Q: A tyrosine on a helix of SdhE, an FAD assembly factor from Alphaproteobacteria, meets both helices of a 73-residue minibinder.

The target is: MTLDHMRLPGNRQAGGKMEEHEERLRKLRMRSWRRGIKEMDLILGPFSDSEIEAMSPADLDLYEVLLNENDQDLYPWITARFSGNHPGPEQFSALLDRVADFARDRLAKKN

The starting binder is: NSAEEDANRLIVEALEIFIRATERFLRGARRRLRRMLASGRSSPEEIRAAERLVRLFERLLADFKRMRRRALQ

The predicted pose of the binder on its target:
Amino acid sequence: MTLDHMRLPGNRQAGGKMEEHEERLRKLRMRSWRRGIKEMDLILGPFSDSEIEAMSPADLDLYEVLLNENDQDLYPWITARFSGNHPGPEQFSALLDRVADFARDRLAKKN
Amino acid sequence: NSAEEDANRLIVEALEIFIRATERFLRGARRRLRRMLASGRSSPEEIRAAERLVRLFERLLADFKRMRRRALQ
């Protein structure tokens, strides 16, 4: 049984919260990279690789809620910030700013 | 200089990706609004929200095209 012997009680118990947190981060990165729309993958994927590990628990919760939004809404909320517009729900405003700033800075560094 | 010209080219290429994506999203938003109006089942608030989304995409597209124009100069 592959799964059972990989989960020795002492090892899992000792790293339980750390393993759960790392699993959460991996799932959030997957959801960020696998939007199904290339443009959204390229915006959210690199952000998740770089930024979410250091997020406070509250910011990480908010990021997870943001990822539940449809790309039809999420795309213009983020990309309108490239030209100085800030649409979207106020609850996401600071997070959307952060995502957009990262994406814009990444485009400049790719120069 | 050549480094600045290369940087502008990459910016233009990125803007072209976003322009094409924004055009796709705009077509979808317009199609959804037309269906909502034709069905008569949507509340006035839902219709206004869909109209705002269409205008947001229209503004975004215009902004990206303007940014591309400036980068090509």

How do they fit together?

A: That tyrosine, target Y75, touches binder F18, A21, T22 and F25 on helix 1 and L60 on helix 2. All structures and binding outcomes here are computed predictions, not measurements.

Q: Binder F57, on helix 2, rests against target Q72 and P76. Could F57→L give a tighter hold?

A: No, the predicted hold stays similar. Leucine keeps P76 and loses Q72, suggesting the ring's extra reach matters little. The start remains the running best.

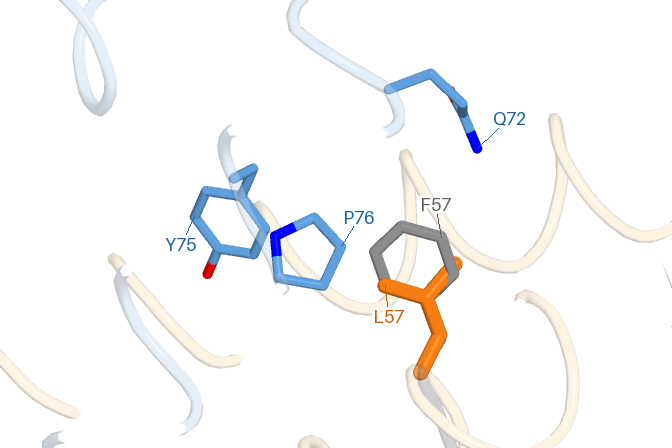
F57→L beside target Q72, Y75 and P76, with the old side chain gray, the new one orange and target residues blue. Here and below, any dashes link polar atoms that lie close in one sampled model; some don't hold up in repeat predictions, and the text doesn't count them.

Q: Binder A21 touches target E39 and Y75, while L56, on helix 2, touches P76 and P87. How would A21→P with L56→A fare?

A: Far worse than the running best, by prediction. Proline keeps both partners, but A56 has no steady contact, and binder A7 and I17 lose target N111 and E39. Proline may strain helix 1, or alanine may be too short.

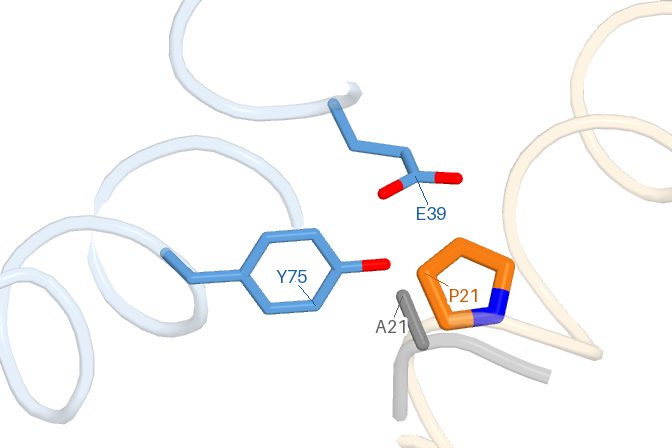
A21→P beside target E39 and Y75.

Q: Binder T22 hydrogen-bonds to target Y75, and D63, on helix 2, to S83 and N85. Would T22→V with D63→E be a gain or a loss?

A: A large predicted loss, with no reliable bound arrangement. Valine lacks the hydroxyl that bonds to Y75, a plausible cause, though neither replacement is isolated.

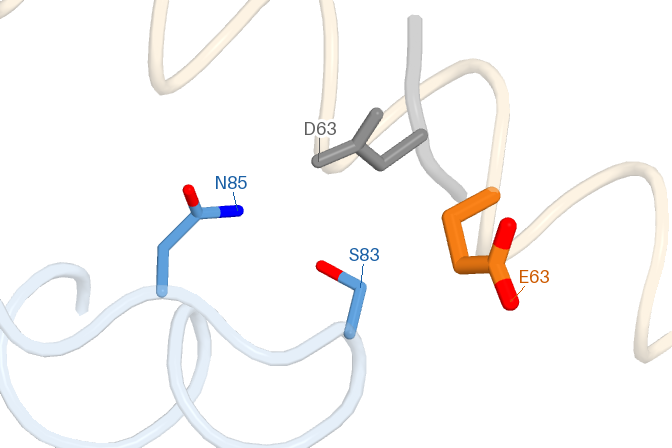
D63→E beside target S83 and N85.

Q: On helix 2, binder L60 covers target Y75, P76, T79 and A80, and F64 meets T79 and F82. Is L60→A with F64→L better, worse or a tie?

A: Far worse, as modelled, and the binder cannot be confidently placed. Shrinking two neighboring hydrophobic side chains together may leave the target helix poorly covered.

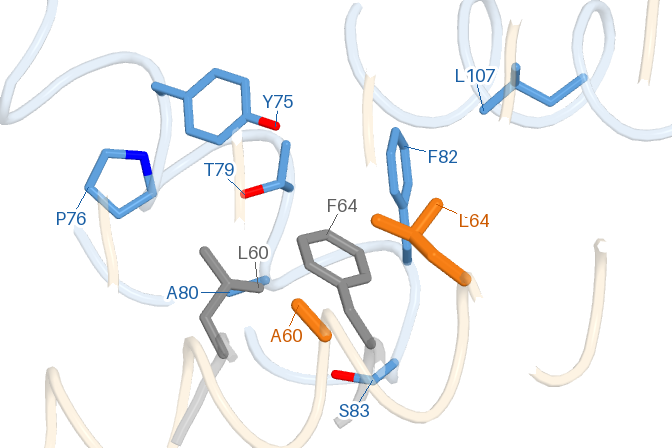
L60→A and F64→L beside target Y75, P76, T79, A80 and F82.

Q: Binder A21 sits against target E39 and Y75, and L53, on helix 2, against Q72. Could A21→I with L53→E tighten the hold?

A: No, a far looser hold is predicted, without a dependable pose. Branched isoleucine may crowd a snug site, or glutamate may pack poorly where leucine lay.

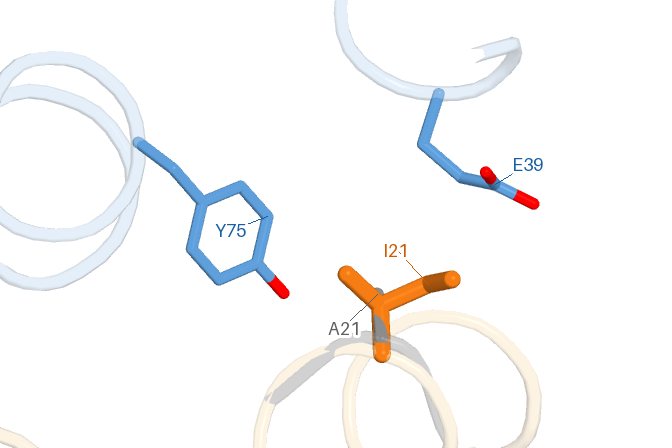
A21→I beside target E39 and Y75.

Q: Binder F25 contacts target I37, D71, Q72 and Y75, and F64 contacts T79 and F82. How would a binder carrying F25→A and F64→Y do?

A: It is expected to do far worse, and no convincing complex emerges. Removing one ring, or adding a polar hydroxyl to the other, could disrupt the packing.

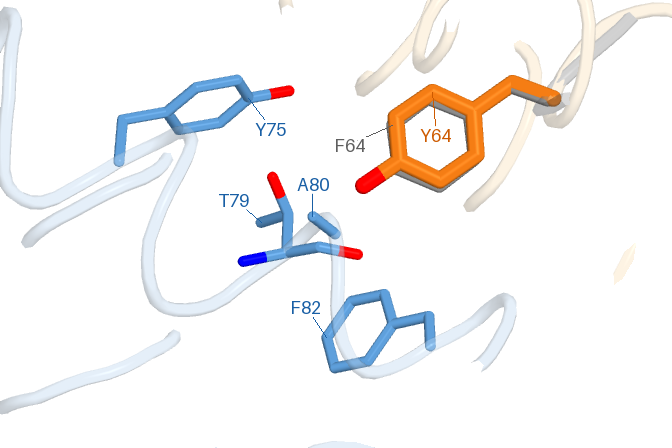
F64→Y, overlaid on the earlier design's pose, beside target Y75, T79, A80 and F82.

Q: Binder D63 bonds to target S83 and N85, next to F64 on T79 and F82. Is D63→E with F64→A a gain or a loss?

A: A large computed loss, leaving the binder's placement uncertain. Suspicion falls on the missing F64 ring, though again two things change at once.

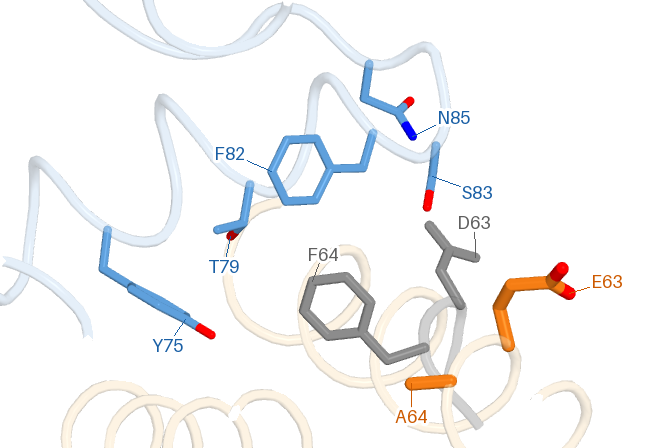
D63→E and F64→A beside target T79, F82, S83 and N85.

Q: Binder R24, on helix 1, forms a salt bridge with target E39, and R59, on helix 2, hydrogen-bonds to N85. Better, worse or a tie for R24→H with R59→Q?

A: Worse, in the prediction. Neither new side chain keeps a steady partner, and binder A7 leaves target N111. Both may fall short of arginine's reach, but which loss matters is unclear.

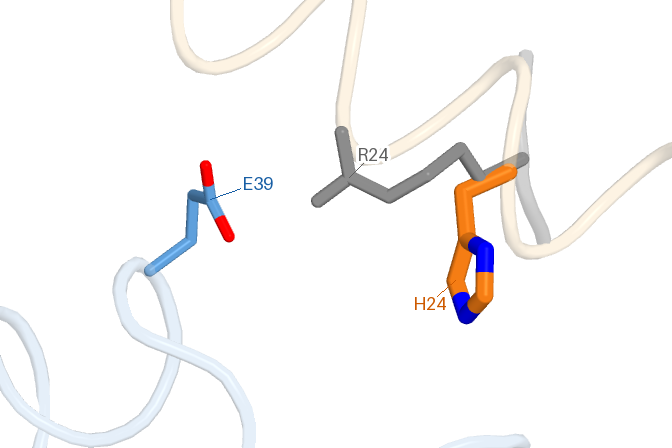
R24→H beside target E39.

Q: Binder A7, early in helix 1, touches target N111, and F64 lies on T79 and F82. Could A7→T with F64→N strengthen the grip?

A: No, the modelled grip is far weaker, with no trustworthy pose. Small, polar asparagine probably substitutes poorly for a ring against F82, although threonine may contribute.

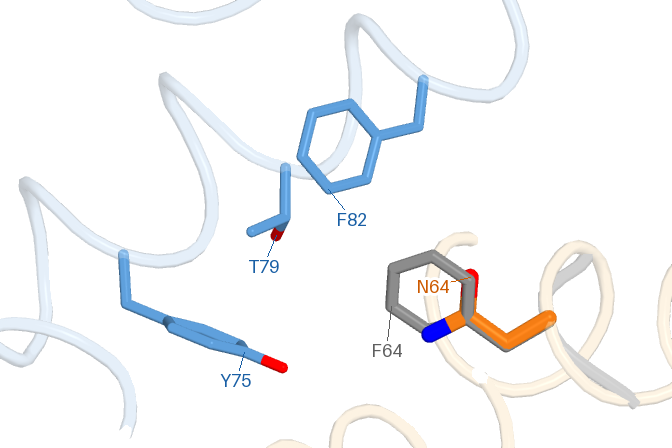
F64→N, overlaid on the earlier design's pose, beside target Y75, T79 and F82.

Q: Along helix 1, binder A7 meets target N111 and I17 meets E39. How would A7→Y with I17→Y compare with the running best?

A: It is predicted to fare worse. Y7 reaches target K110, and Y17 touches both K38 and E39. These contacts do not explain the decline.

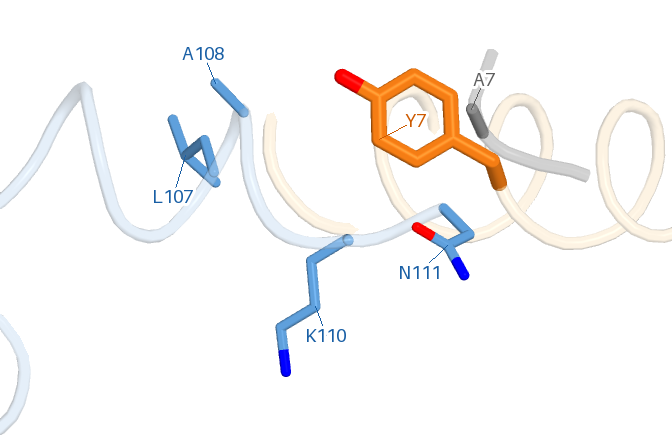
A7→Y beside target L107, A108, K110 and N111.

Q: Binder L56 leans on target P76 and P87. Would L56→I help or hurt binding?

A: It brings a large predicted gain and becomes the running best. The pose shifts, putting I56 against target A80 and N85. Binder L15 gains target L107 and I17 gains K38 and L42, while A7 loses N111 and F25 loses I37 and D71. Isoleucine branches nearer the backbone, which may reseat both helices more favorably.

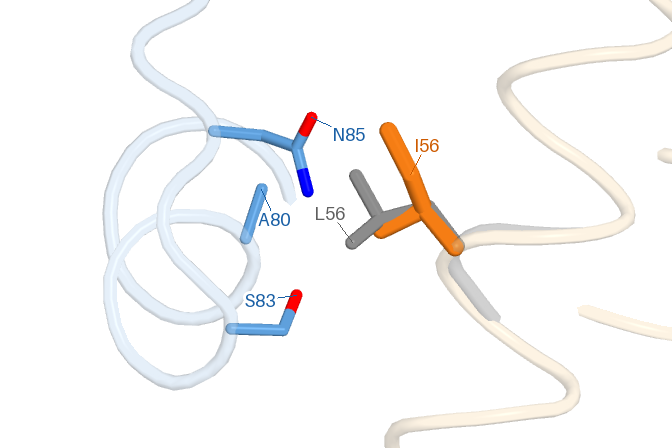
L56→I beside target A80, S83 and N85, with the earlier binder overlaid on the variant's pose.

Q: Binder A21 still touches target E39 and Y75, while L53 now has no steady partner. How would you label A21→G with L53→A: better, worse or tie?

A: Worse, as computed. G21 only grazes E39, and A53 remains unengaged. Binder F25 trades target P76 for I37, E39 and D71, and I56 loses N85. Glycine may cost both a useful methyl group and helix stability.

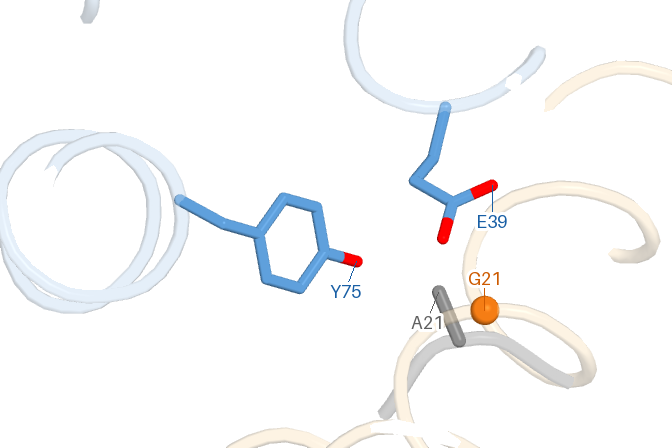
A21→G beside target E39 and Y75.

Q: Binder R59 now just brushes target S83. Could R59→E make the hold tighter?

A: No, the expected hold is about the same, so the running best stands. Glutamate skims S83 and N85, and binder M67 loses target L107. Such light contact probably explains why reversing the charge matters little.

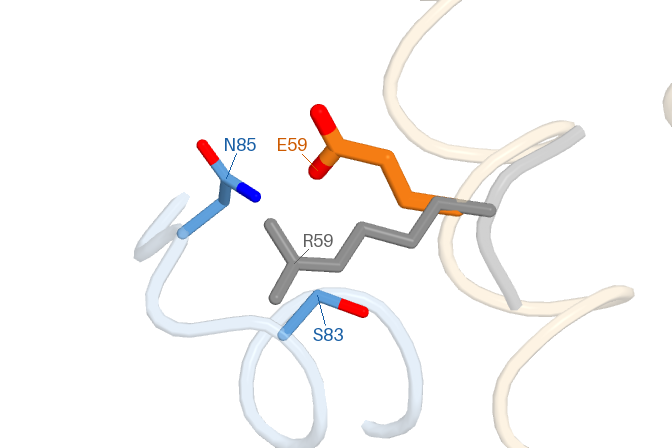
R59→E beside target S83 and N85.

Q: Binder F18 nestles among target E39, L42, I43, Y75 and L107, and R24 pairs with E39. How would F18→W with R24→E fare?

A: Far worse, by prediction. In a shifted pose, W18 keeps E39, L107 and a backbone hydrogen bond to Y75 and gains F82, but loses packing against L42, I43 and Y75. The salt bridge goes too. Tryptophan may be too bulky, and E24 may repel target E39.

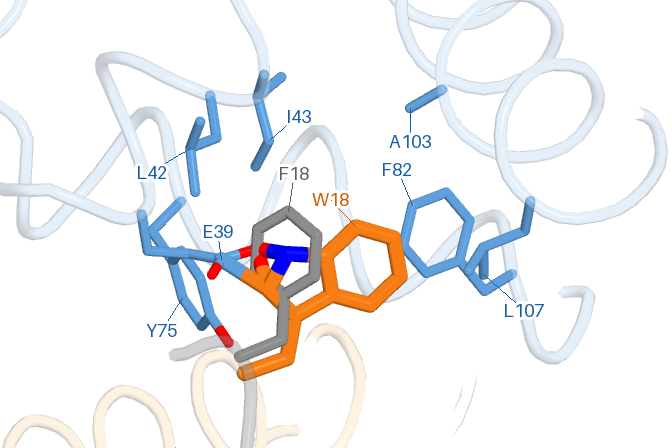
F18→W among target E39, L42, I43, Y75, F82 and L107.

Q: Binder I56 touches target A80 and N85, while D63 now lacks a steady contact. Would I56→D with D63→E be a gain or a loss?

A: A predicted gain, and both carry forward. D56 only brushes S83 and N85, but E63 lies against target F82 and forms a salt bridge with R104. Binder E4 also picks up target N111, and A7 and N8 engage K110. Glutamate's extra length plausibly helps. Its earlier poor rounds may reflect the accompanying replacements or the earlier pose.

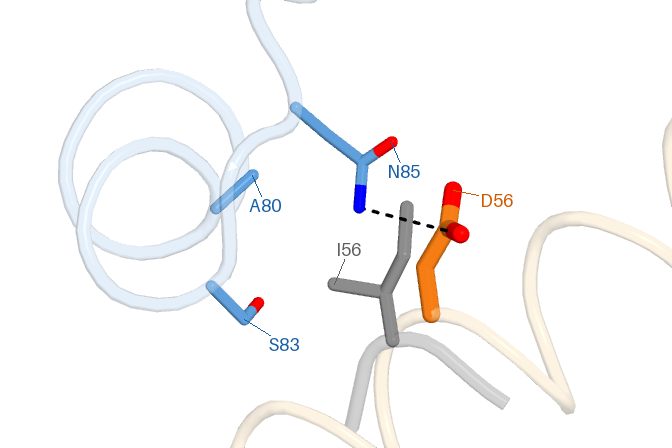
I56→D beside target A80, S83 and N85.

Q: Binder R24 still pairs with target E39, and L60 now rests only on T79. Is R24→N with L60→A better, worse or a tie?

A: Better, as modelled, making it the running best. N24 gives up the salt bridge, while A60 keeps T79. Binder F18, L53 and D56 gain target L42, P76 and A80 respectively, though A21 loses Y75 and F25 loses P76. Alanine may let helix 2 settle closer in this pose, with F64 intact unlike in the earlier L60→A round, but neither replacement can be credited alone.

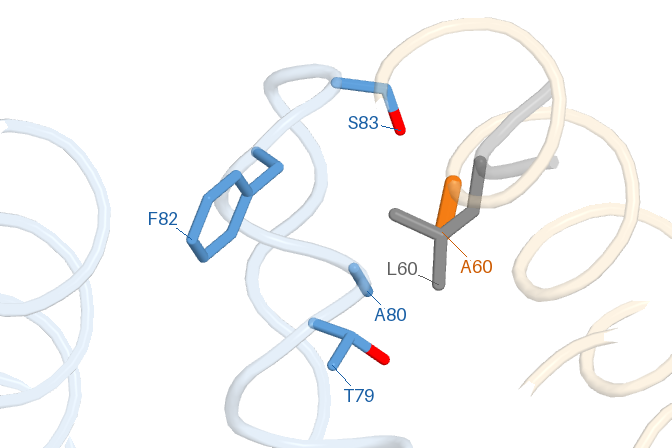
L60→A beside target T79, A80, F82 and S83.

Q: Where does that leave the binder?

A: That design is the overall best, predicted to bind far better than the start, with a confidently modelled interface. It carries R24→N, L56→D (by way of isoleucine), L60→A and D63→E.

Its sequence is: NSAEEDANRLIVEALEIFIRATENFLRGARRRLRRMLASGRSSPEEIRAAERLVRDFERALAEFKRMRRRALQ

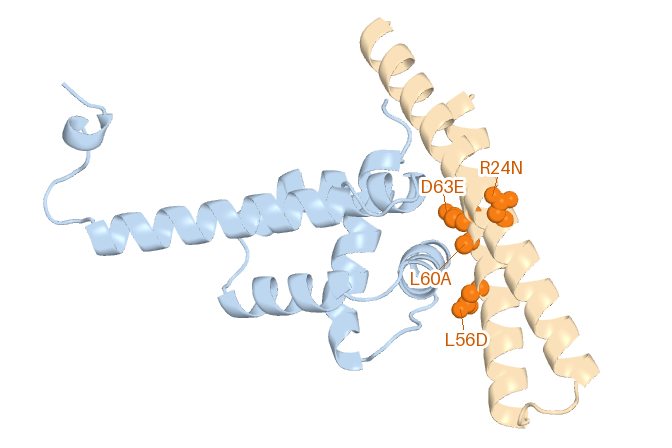
The final complex, with the target pale blue, the binder pale orange and side chains that differ from the start as orange spheres.

Q: What does this target want from a binder?

A: On helix 1, the predictions favor phenylalanines at 18 and 25 and a hydrogen-bonding threonine at 22 around target Y75, with isoleucine at 17 and a small alanine at 21 against E39. On helix 2, they favor phenylalanine at 64 against target T79 and F82 and, in the final pose, alanine at 60 and glutamate at 63 reaching R104. Most of this is inferred from paired replacements. Only isoleucine at 56 improves predicted binding in isolation, and even it gives way to aspartate.

Binder position 57 tolerates leucine, 59 tolerates glutamate, and the salt bridge from 24 is dispensable. The predictions disfavor designs that replace F64, enlarge F18, strip F25's ring or T22's hydroxyl, or put proline, glycine or isoleucine at 21.